Designing a nanobody against a Trypanosomatidae serine protease

The target is a serine protease from Trypanosomatidae: MRTHGLAVVPSIVQPSPFLIRAICALYWKDTFLGSCVAIAPSIVVTAGHHYNAVRDDVGDFSVLTRPGHWAAVEYASKDSTYDVVVFWLCEEVTTHTSLRGYLPAVGAQVATVWLSPKPPHDAIVSPGVVIESEAERCVARGTVSMTGSSGAPVVDVFGEHIVGLHLTSNTRDGSRVSGFIPSRKLVSLFAEMWVEHARVLSSA

The starting nanobody, numbered sequentially like the target, is: QVQLVETGGGLVQPGGSLRLSCTASGFTSYLNFRTWYRQAPGKQRELVAVINTDINYTNYTDSVRGRFTISRDNTKNMVYLQMNSLKPEDTAVYYCNVFGSRSWGQGTQVTVSS

A model of the two together, with the target as the first chain:
Amino acid sequence: MRTHGLAVVPSIVQPSPFLIRAICALYWKDTFLGSCVAIAPSIVVTAGHHYNAVRDDVGDFSVLTRPGHWAAVEYASKDSTYDVVVFWLCEEVTTHTSLRGYLPAVGAQVATVWLSPKPPHDAIVSPGVVIESEAERCVARGTVSMTGSSGAPVVDVFGEHIVGLHLTSNTRDGSRVSGFIPSRKLVSLFAEMWVEHARVLSSA
Amino acid sequence: QVQLVETGGGLVQPGGSLRLSCTASGFTSYLNFRTWYRQAPGKQRELVAVINTDINYTNYTDSVRGRFTISRDNTKNMVYLQMNSLKPEDTAVYYCNVFGSRSWGQGTQVTVSS
């Protein structure tokens, strides 16, 4: 720091370029809904509340990748209990990341990496600290409360691993908190969804 | 580009055992799921078994549950399928795969016949 008499407080978490490139903008028709994460060449995961299976046509959904490519959604599997939806894409995307089964400990430093609602959807890093850690739900004290943050990855302090998916923002004791599903649970939910979808792939 | 090589197939009598092996290279693990599928002549390819050691998860199709065991050696990046109590209806070409890949290896033939 070379600023005279003033401190610039940069983000202490610097997400890896590979992780950032896996974050996609989720759209319904021409409307930005939020962030999602490409976890395989043709699969993204996001907050379940972005998709209403009764009212929505899955064909109206698409993702915009960081390099600027659009991919339409062809199939959706939603778990309403845990507020997670997995979208299968009509084509492969070139920018995706690994998702491993982590459960961050209380006291762990994390950050939510989410997309600005306005094009070109710059990545925004919102640091936090895990204050509750349960097998099915975690809470971090942090600053994320903006439109577009639902479905964004929560990453570890080194910015190299996704430890969860941000789902809700609330206020607790005068501080903002992020409710997120830990990636260990997210991978477990996906296992069941994928087994069901694999029967469809096997019939092709 | 994913490269999948299945080995260990062969001809065996009913009630016999075989152990299949799978190597996979040229991929970045997306989700740490590894699988076995099989395809009998004139039939659709079907899921047989799946494993993810990060979350202590295994699953099997009902017809093989209790007879087949999927396992993984992460240090050698190997996946195995131990097949016990083999039946004629287990006759198929067996394929391993990694999650998210639409590429397939050559497979390994398992034939269960008297």

All structures and outcomes here are computed predictions, not measurements.

Does a variant with Y30R and L31F, both in CDR1, bind less well than the starting design? Prediction: yes, far less well. The binder's Tyr30 rests against the target's Pro41 and His96, while Leu31 nestles among the target's Ile39, Leu99 and Phe190. The variant has no reliable placement. Added charge or a rigid ring could disturb this largely nonpolar patch, but the two effects cannot be separated.

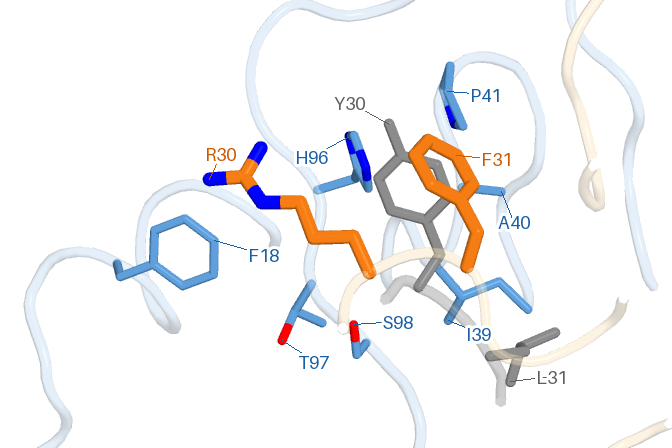
Y30R and L31F near the target's Ile39, Pro41 and His96, with old side chains gray, new ones orange and target residues blue. Only one of the repeated predictions is pictured each time, with dashes for its possible hydrogen bonds; the text counts only contacts that most of the models share.

Is S29H, also in CDR1, worth pursuing for binding? Prediction: no, it binds worse. The binder's Ser29 only grazes the target's Ser98, and with histidine the complex becomes uncertain. So faint a contact explains little, though the ring may need more room.

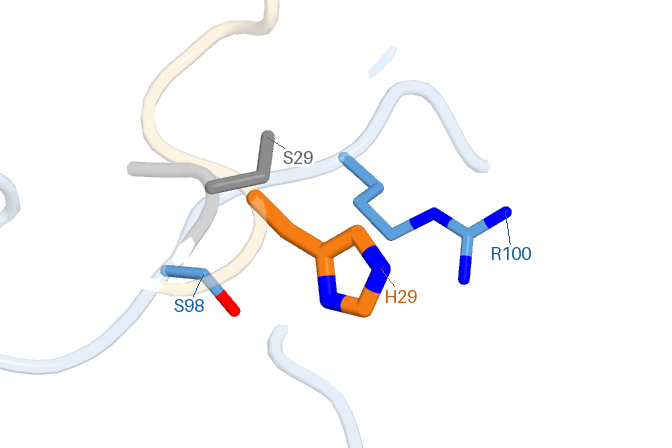
S29H beside the target's Ser98 and Arg100.

Is a variant with D54T in CDR2 and R102T in CDR3 going to bind worse? Prediction: yes, far worse. The binder's Asp54 forms a salt bridge with the target's Arg100, whereas Arg102 just skims the target's Ser42, Glu74 and Leu201. No dependable pose emerges. Neutral threonine cannot replace the salt bridge, making that loss a suspect, though this step does not isolate it.

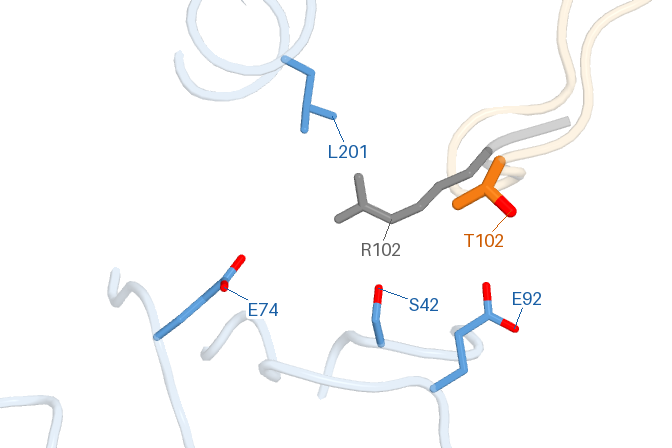
R102T near the target's Ser42, Glu74, Glu92 and Leu201, with the variant overlaid on the earlier pose.

Does Y57H in CDR2 compromise recognition of the target? Prediction: yes, severely. The binder's Tyr57 lies against the target's Ala191 and Glu192 and hydrogen bonds to the latter. Histidine is shorter and may cover this stretch of helix less well, but the variant's position is too uncertain to tell.

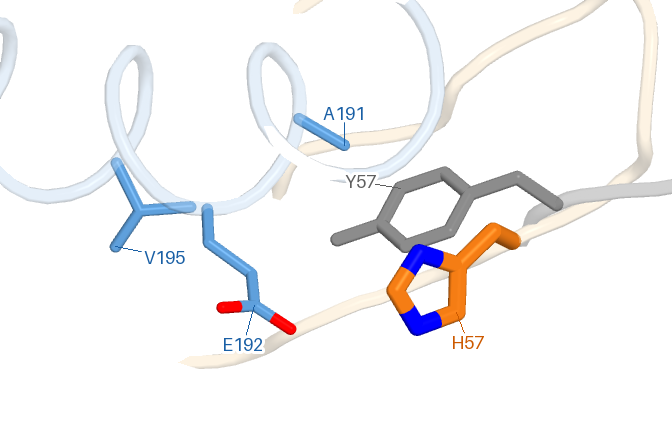
Y57H by the target's Ala191, Glu192 and Val195.

Does a variant with D54E in CDR2 and F99W in CDR3 bind less well than the best design so far? Prediction: yes, less well. Glutamate keeps the charge facing the target's Arg100 but lengthens the side chain. Tryptophan enlarges the binder's Phe99, already surrounded by the target's Ala40, Ile43, Phe190 and Trp194. Either might fit poorly, and no convincing complex settles which.

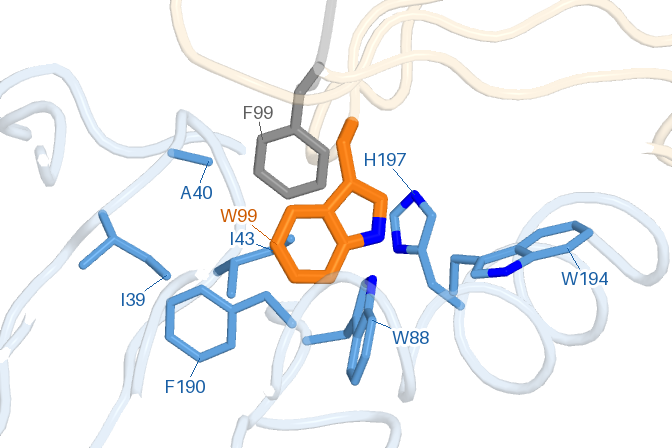
F99W among the target's Ala40, Ile43, Phe190 and Trp194.

Is D54S alone worth pursuing? Prediction: no, it binds far worse. Serine removes the binder's charge opposite the target's Arg100, and the pose becomes doubtful. With threonine and glutamate also appearing in losing variants, the position seems to favor aspartate's combination of charge and short reach.

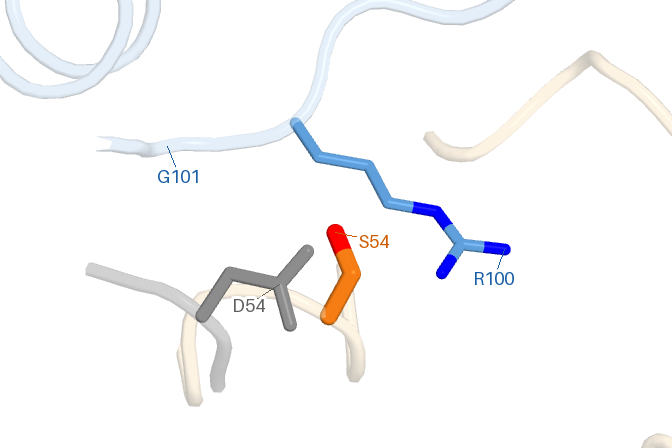
D54S opposite the target's Arg100 and Gly101.

Is the F99P variant going to bind worse? Prediction: no, better. The binder's Pro99 keeps phenylalanine's contacts with the target's Phe190 and Trp194 but gives up Ala40 and Ile43. Less contact does not explain a gain, although proline may steady CDR3 or ease crowding. F99P is carried forward.

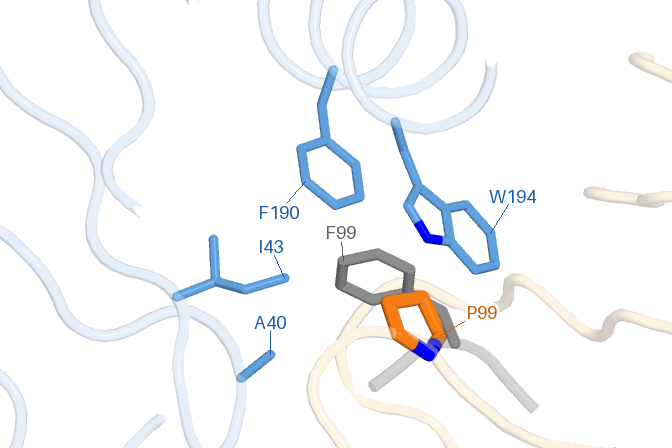
F99P near the target's Ala40, Ile43, Phe190 and Trp194.

Does G100L, next along CDR3, compromise recognition? Prediction: yes, severely. The binder's Gly100 makes a backbone hydrogen bond to the target's Ser42, and the leucine variant cannot be placed with confidence. In these surroundings there may be too little room for a branched side chain.

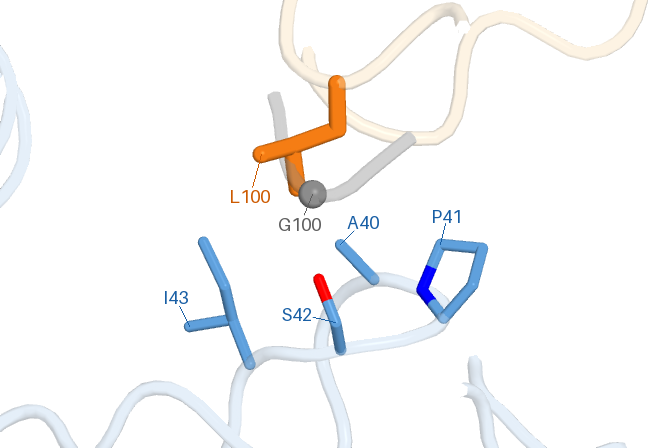
G100L beside the target's Ala40, Pro41, Ser42 and Ile43.

Does Y57H, now with Pro99 present, bind less well than the best design so far? Prediction: yes, far less well. Here the binder's Tyr57 leans on the target's Ala191 without the Glu192 hydrogen bond. Histidine again leaves the pose unresolved, so losing that bond is unlikely to be the whole explanation.

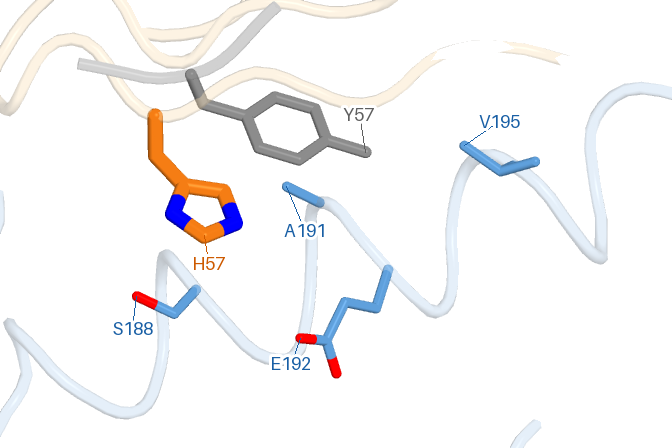
Y57H near the target's Ser188, Ala191, Glu192 and Val195.

Is T53I in CDR2 worth pursuing? Prediction: no, it binds far worse. The binder's Thr53 has no lasting contact with the target, yet isoleucine yields no trustworthy complex. The contacts offer no reason; perhaps threonine helps shape the loop that presents Asp54.

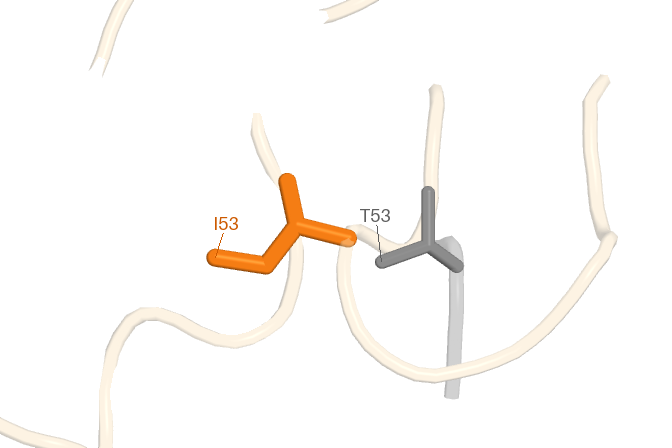
T53I, with the variant overlaid on the earlier pose and no target residue close enough to draw.

Is the S101N variant, changed in CDR3, going to bind worse? Prediction: yes, worse. Serine and asparagine both merely brush the target's Pro41 and Glu92. Elsewhere, the binder's Tyr30 loses its hold on the target's Pro41 and His96, which suggests an indirect effect on how the binder sits.

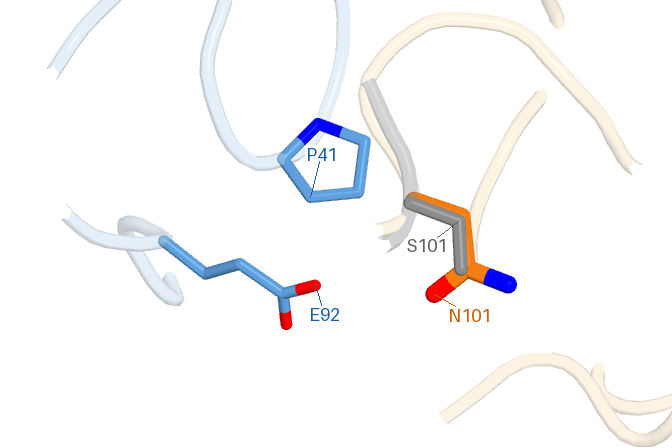
S101N near the target's Pro41 and Glu92.

Do F33L in CDR1 and G100L in CDR3 together compromise recognition? Prediction: no, recognition improves. The binder's Leu33 retains the target's Ala191 and Trp194, releasing Val187 and Phe190. Leu100 trades glycine's hydrogen bond for nonpolar contact with the target's Ile43 and Trp194. The binder's Leu31 shifts from the target's Leu99 and Phe190 to Trp194, and Asp54 gains a hydrogen bond to the target's Gly101 backbone.

Since G100L without F33L fares badly, shrinking residue 33 may make room for it, though F33L is never tested alone. Both changes are kept.

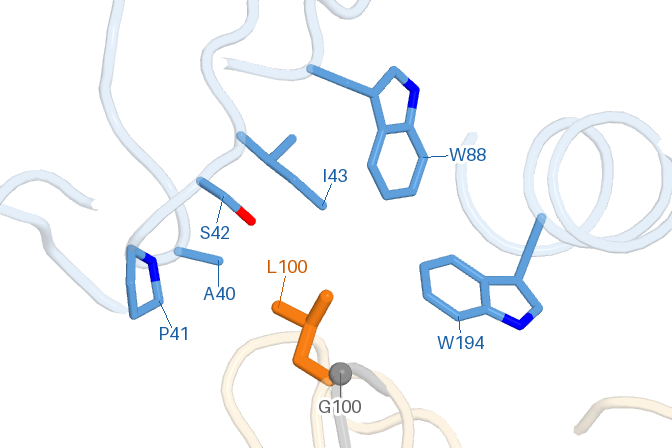
G100L near the target's Ser42, Ile43 and Trp194, with the old binder overlaid on the new pose.

Does Y57H, on this reshaped interface, bind less well than the best design so far? Prediction: no, about as well. The binder's His57 keeps tyrosine's contact with the target's Ser188 and its hydrogen bond to Glu192, though it no longer lies against Ala191 and Glu192. The cost of this change evidently depends on the rest of the binder. With no gain, Tyr57 stays.

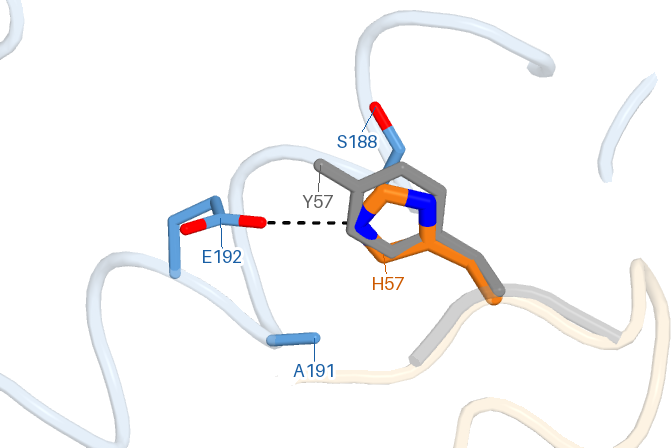
Y57H beside the target's Ser188, Ala191 and Glu192.

Is N52S in CDR2 worth pursuing? Prediction: yes, it binds better. The binder's Asn52 hardly reaches the target's Val187, and serine makes no persistent contact. Nearby, the binder's Leu31 returns from the target's Trp194 to Phe190 and Thr35 picks up Trp194, while Leu47 and Val50 lose the target's Ala198 and Ala191, respectively. The benefit may come from this resettling. N52S is carried forward.

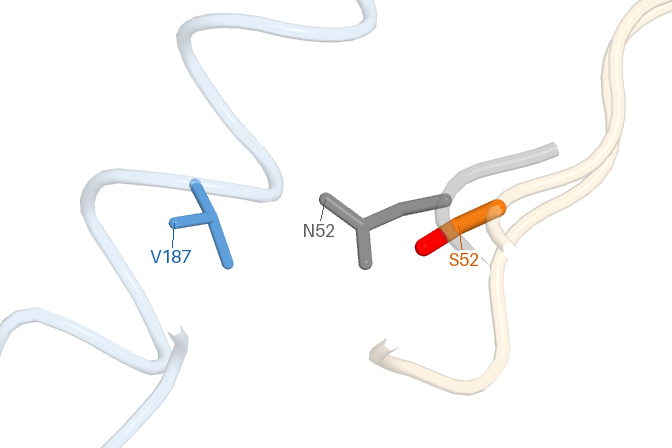
N52S near the target's Val187.

Is the L33K variant going to bind worse? Prediction: yes, far worse. The binder's Leu33 sits on the target's Ala191 and Trp194, and lysine leaves no credible pose. Phenylalanine and leucine both fit here, so the likely problem is burying a charge against a nonpolar surface.

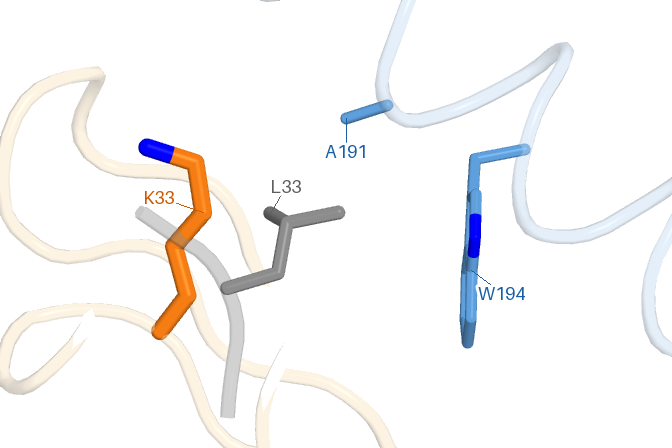
L33K by the target's Ala191 and Trp194, with the variant overlaid on the earlier pose.

Do Y30D in CDR1 and R102K in CDR3 compromise recognition? Prediction: no, recognition improves. The binder's Asp30 abandons tyrosine's contacts with the target's Pro41 and His96 and only grazes Ser98. Lys102 loses arginine's faint touch on the target's Glu92. These contacts do not explain the gain, and neither change can be credited alone. Both are kept.

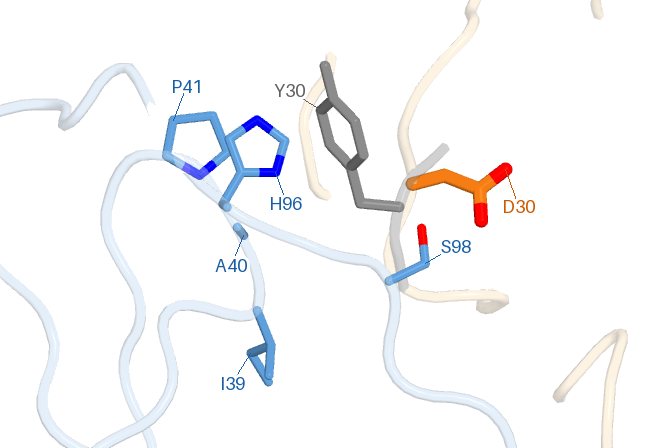
Y30D near the target's Pro41, His96 and Ser98.

Does the Y57D variant bind less well than the best design so far? Prediction: yes, far less well. The binder's Asp57 hydrogen bonds to the target's Ser188 but loses tyrosine's contacts with Ala191 and Glu192. The binder's Asn59 also loses its hydrogen bonds to the target's Glu192 and Arg199, and gains elsewhere do not compensate. A short, negative side chain probably suits the neighborhood of Glu192 poorly.

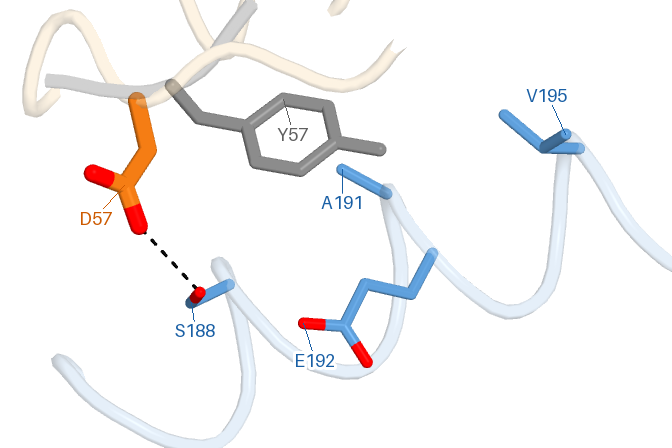
Y57D near the target's Ser188, Ala191, Glu192 and Val195.

The best design overall carries Y30D, F33L, N52S, F99P, G100L and R102K. It has a confidently modelled interface and is predicted to bind far better than the start: QVQLVETGGGLVQPGGSLRLSCTASGFTSDLNLRTWYRQAPGKQRELVAVISTDINYTNYTDSVRGRFTISRDNTKNMVYLQMNSLKPEDTAVYYCNVPLSKSWGQGTQVTVSS

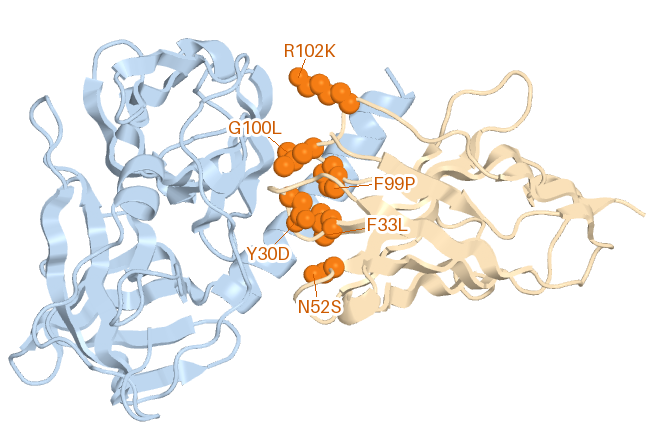
The final complex, with the target pale blue, the binder pale orange and the side chains that differ from the start as orange spheres.

What, then, does this target want? The predictions favor nonpolar cover for its helix around Phe190, Ala191, Trp194 and Val195, supplied by the binder's Leu31, Leu33, Thr35, Leu47, Val50 and Pro99, with Ile55 on the target's Val187 and Ser188. Bigger is not always better: proline is favored over phenylalanine at binder position 99, and leucine at 100 is favored only alongside leucine at 33.

Around this core, the predictions favor the binder's Asp54 paired with the target's Arg100, Tyr57 reaching the target's Glu192, and Asn59 hydrogen bonding to the target's Glu192 and Arg199. In the binder, they favor small polar residues at 29, 52, 53 and 101, even with little direct contact. They argue against removing the charge at 54, placing lysine at 33 or aspartate at 57, and relying on histidine at 57, which at best matches tyrosine.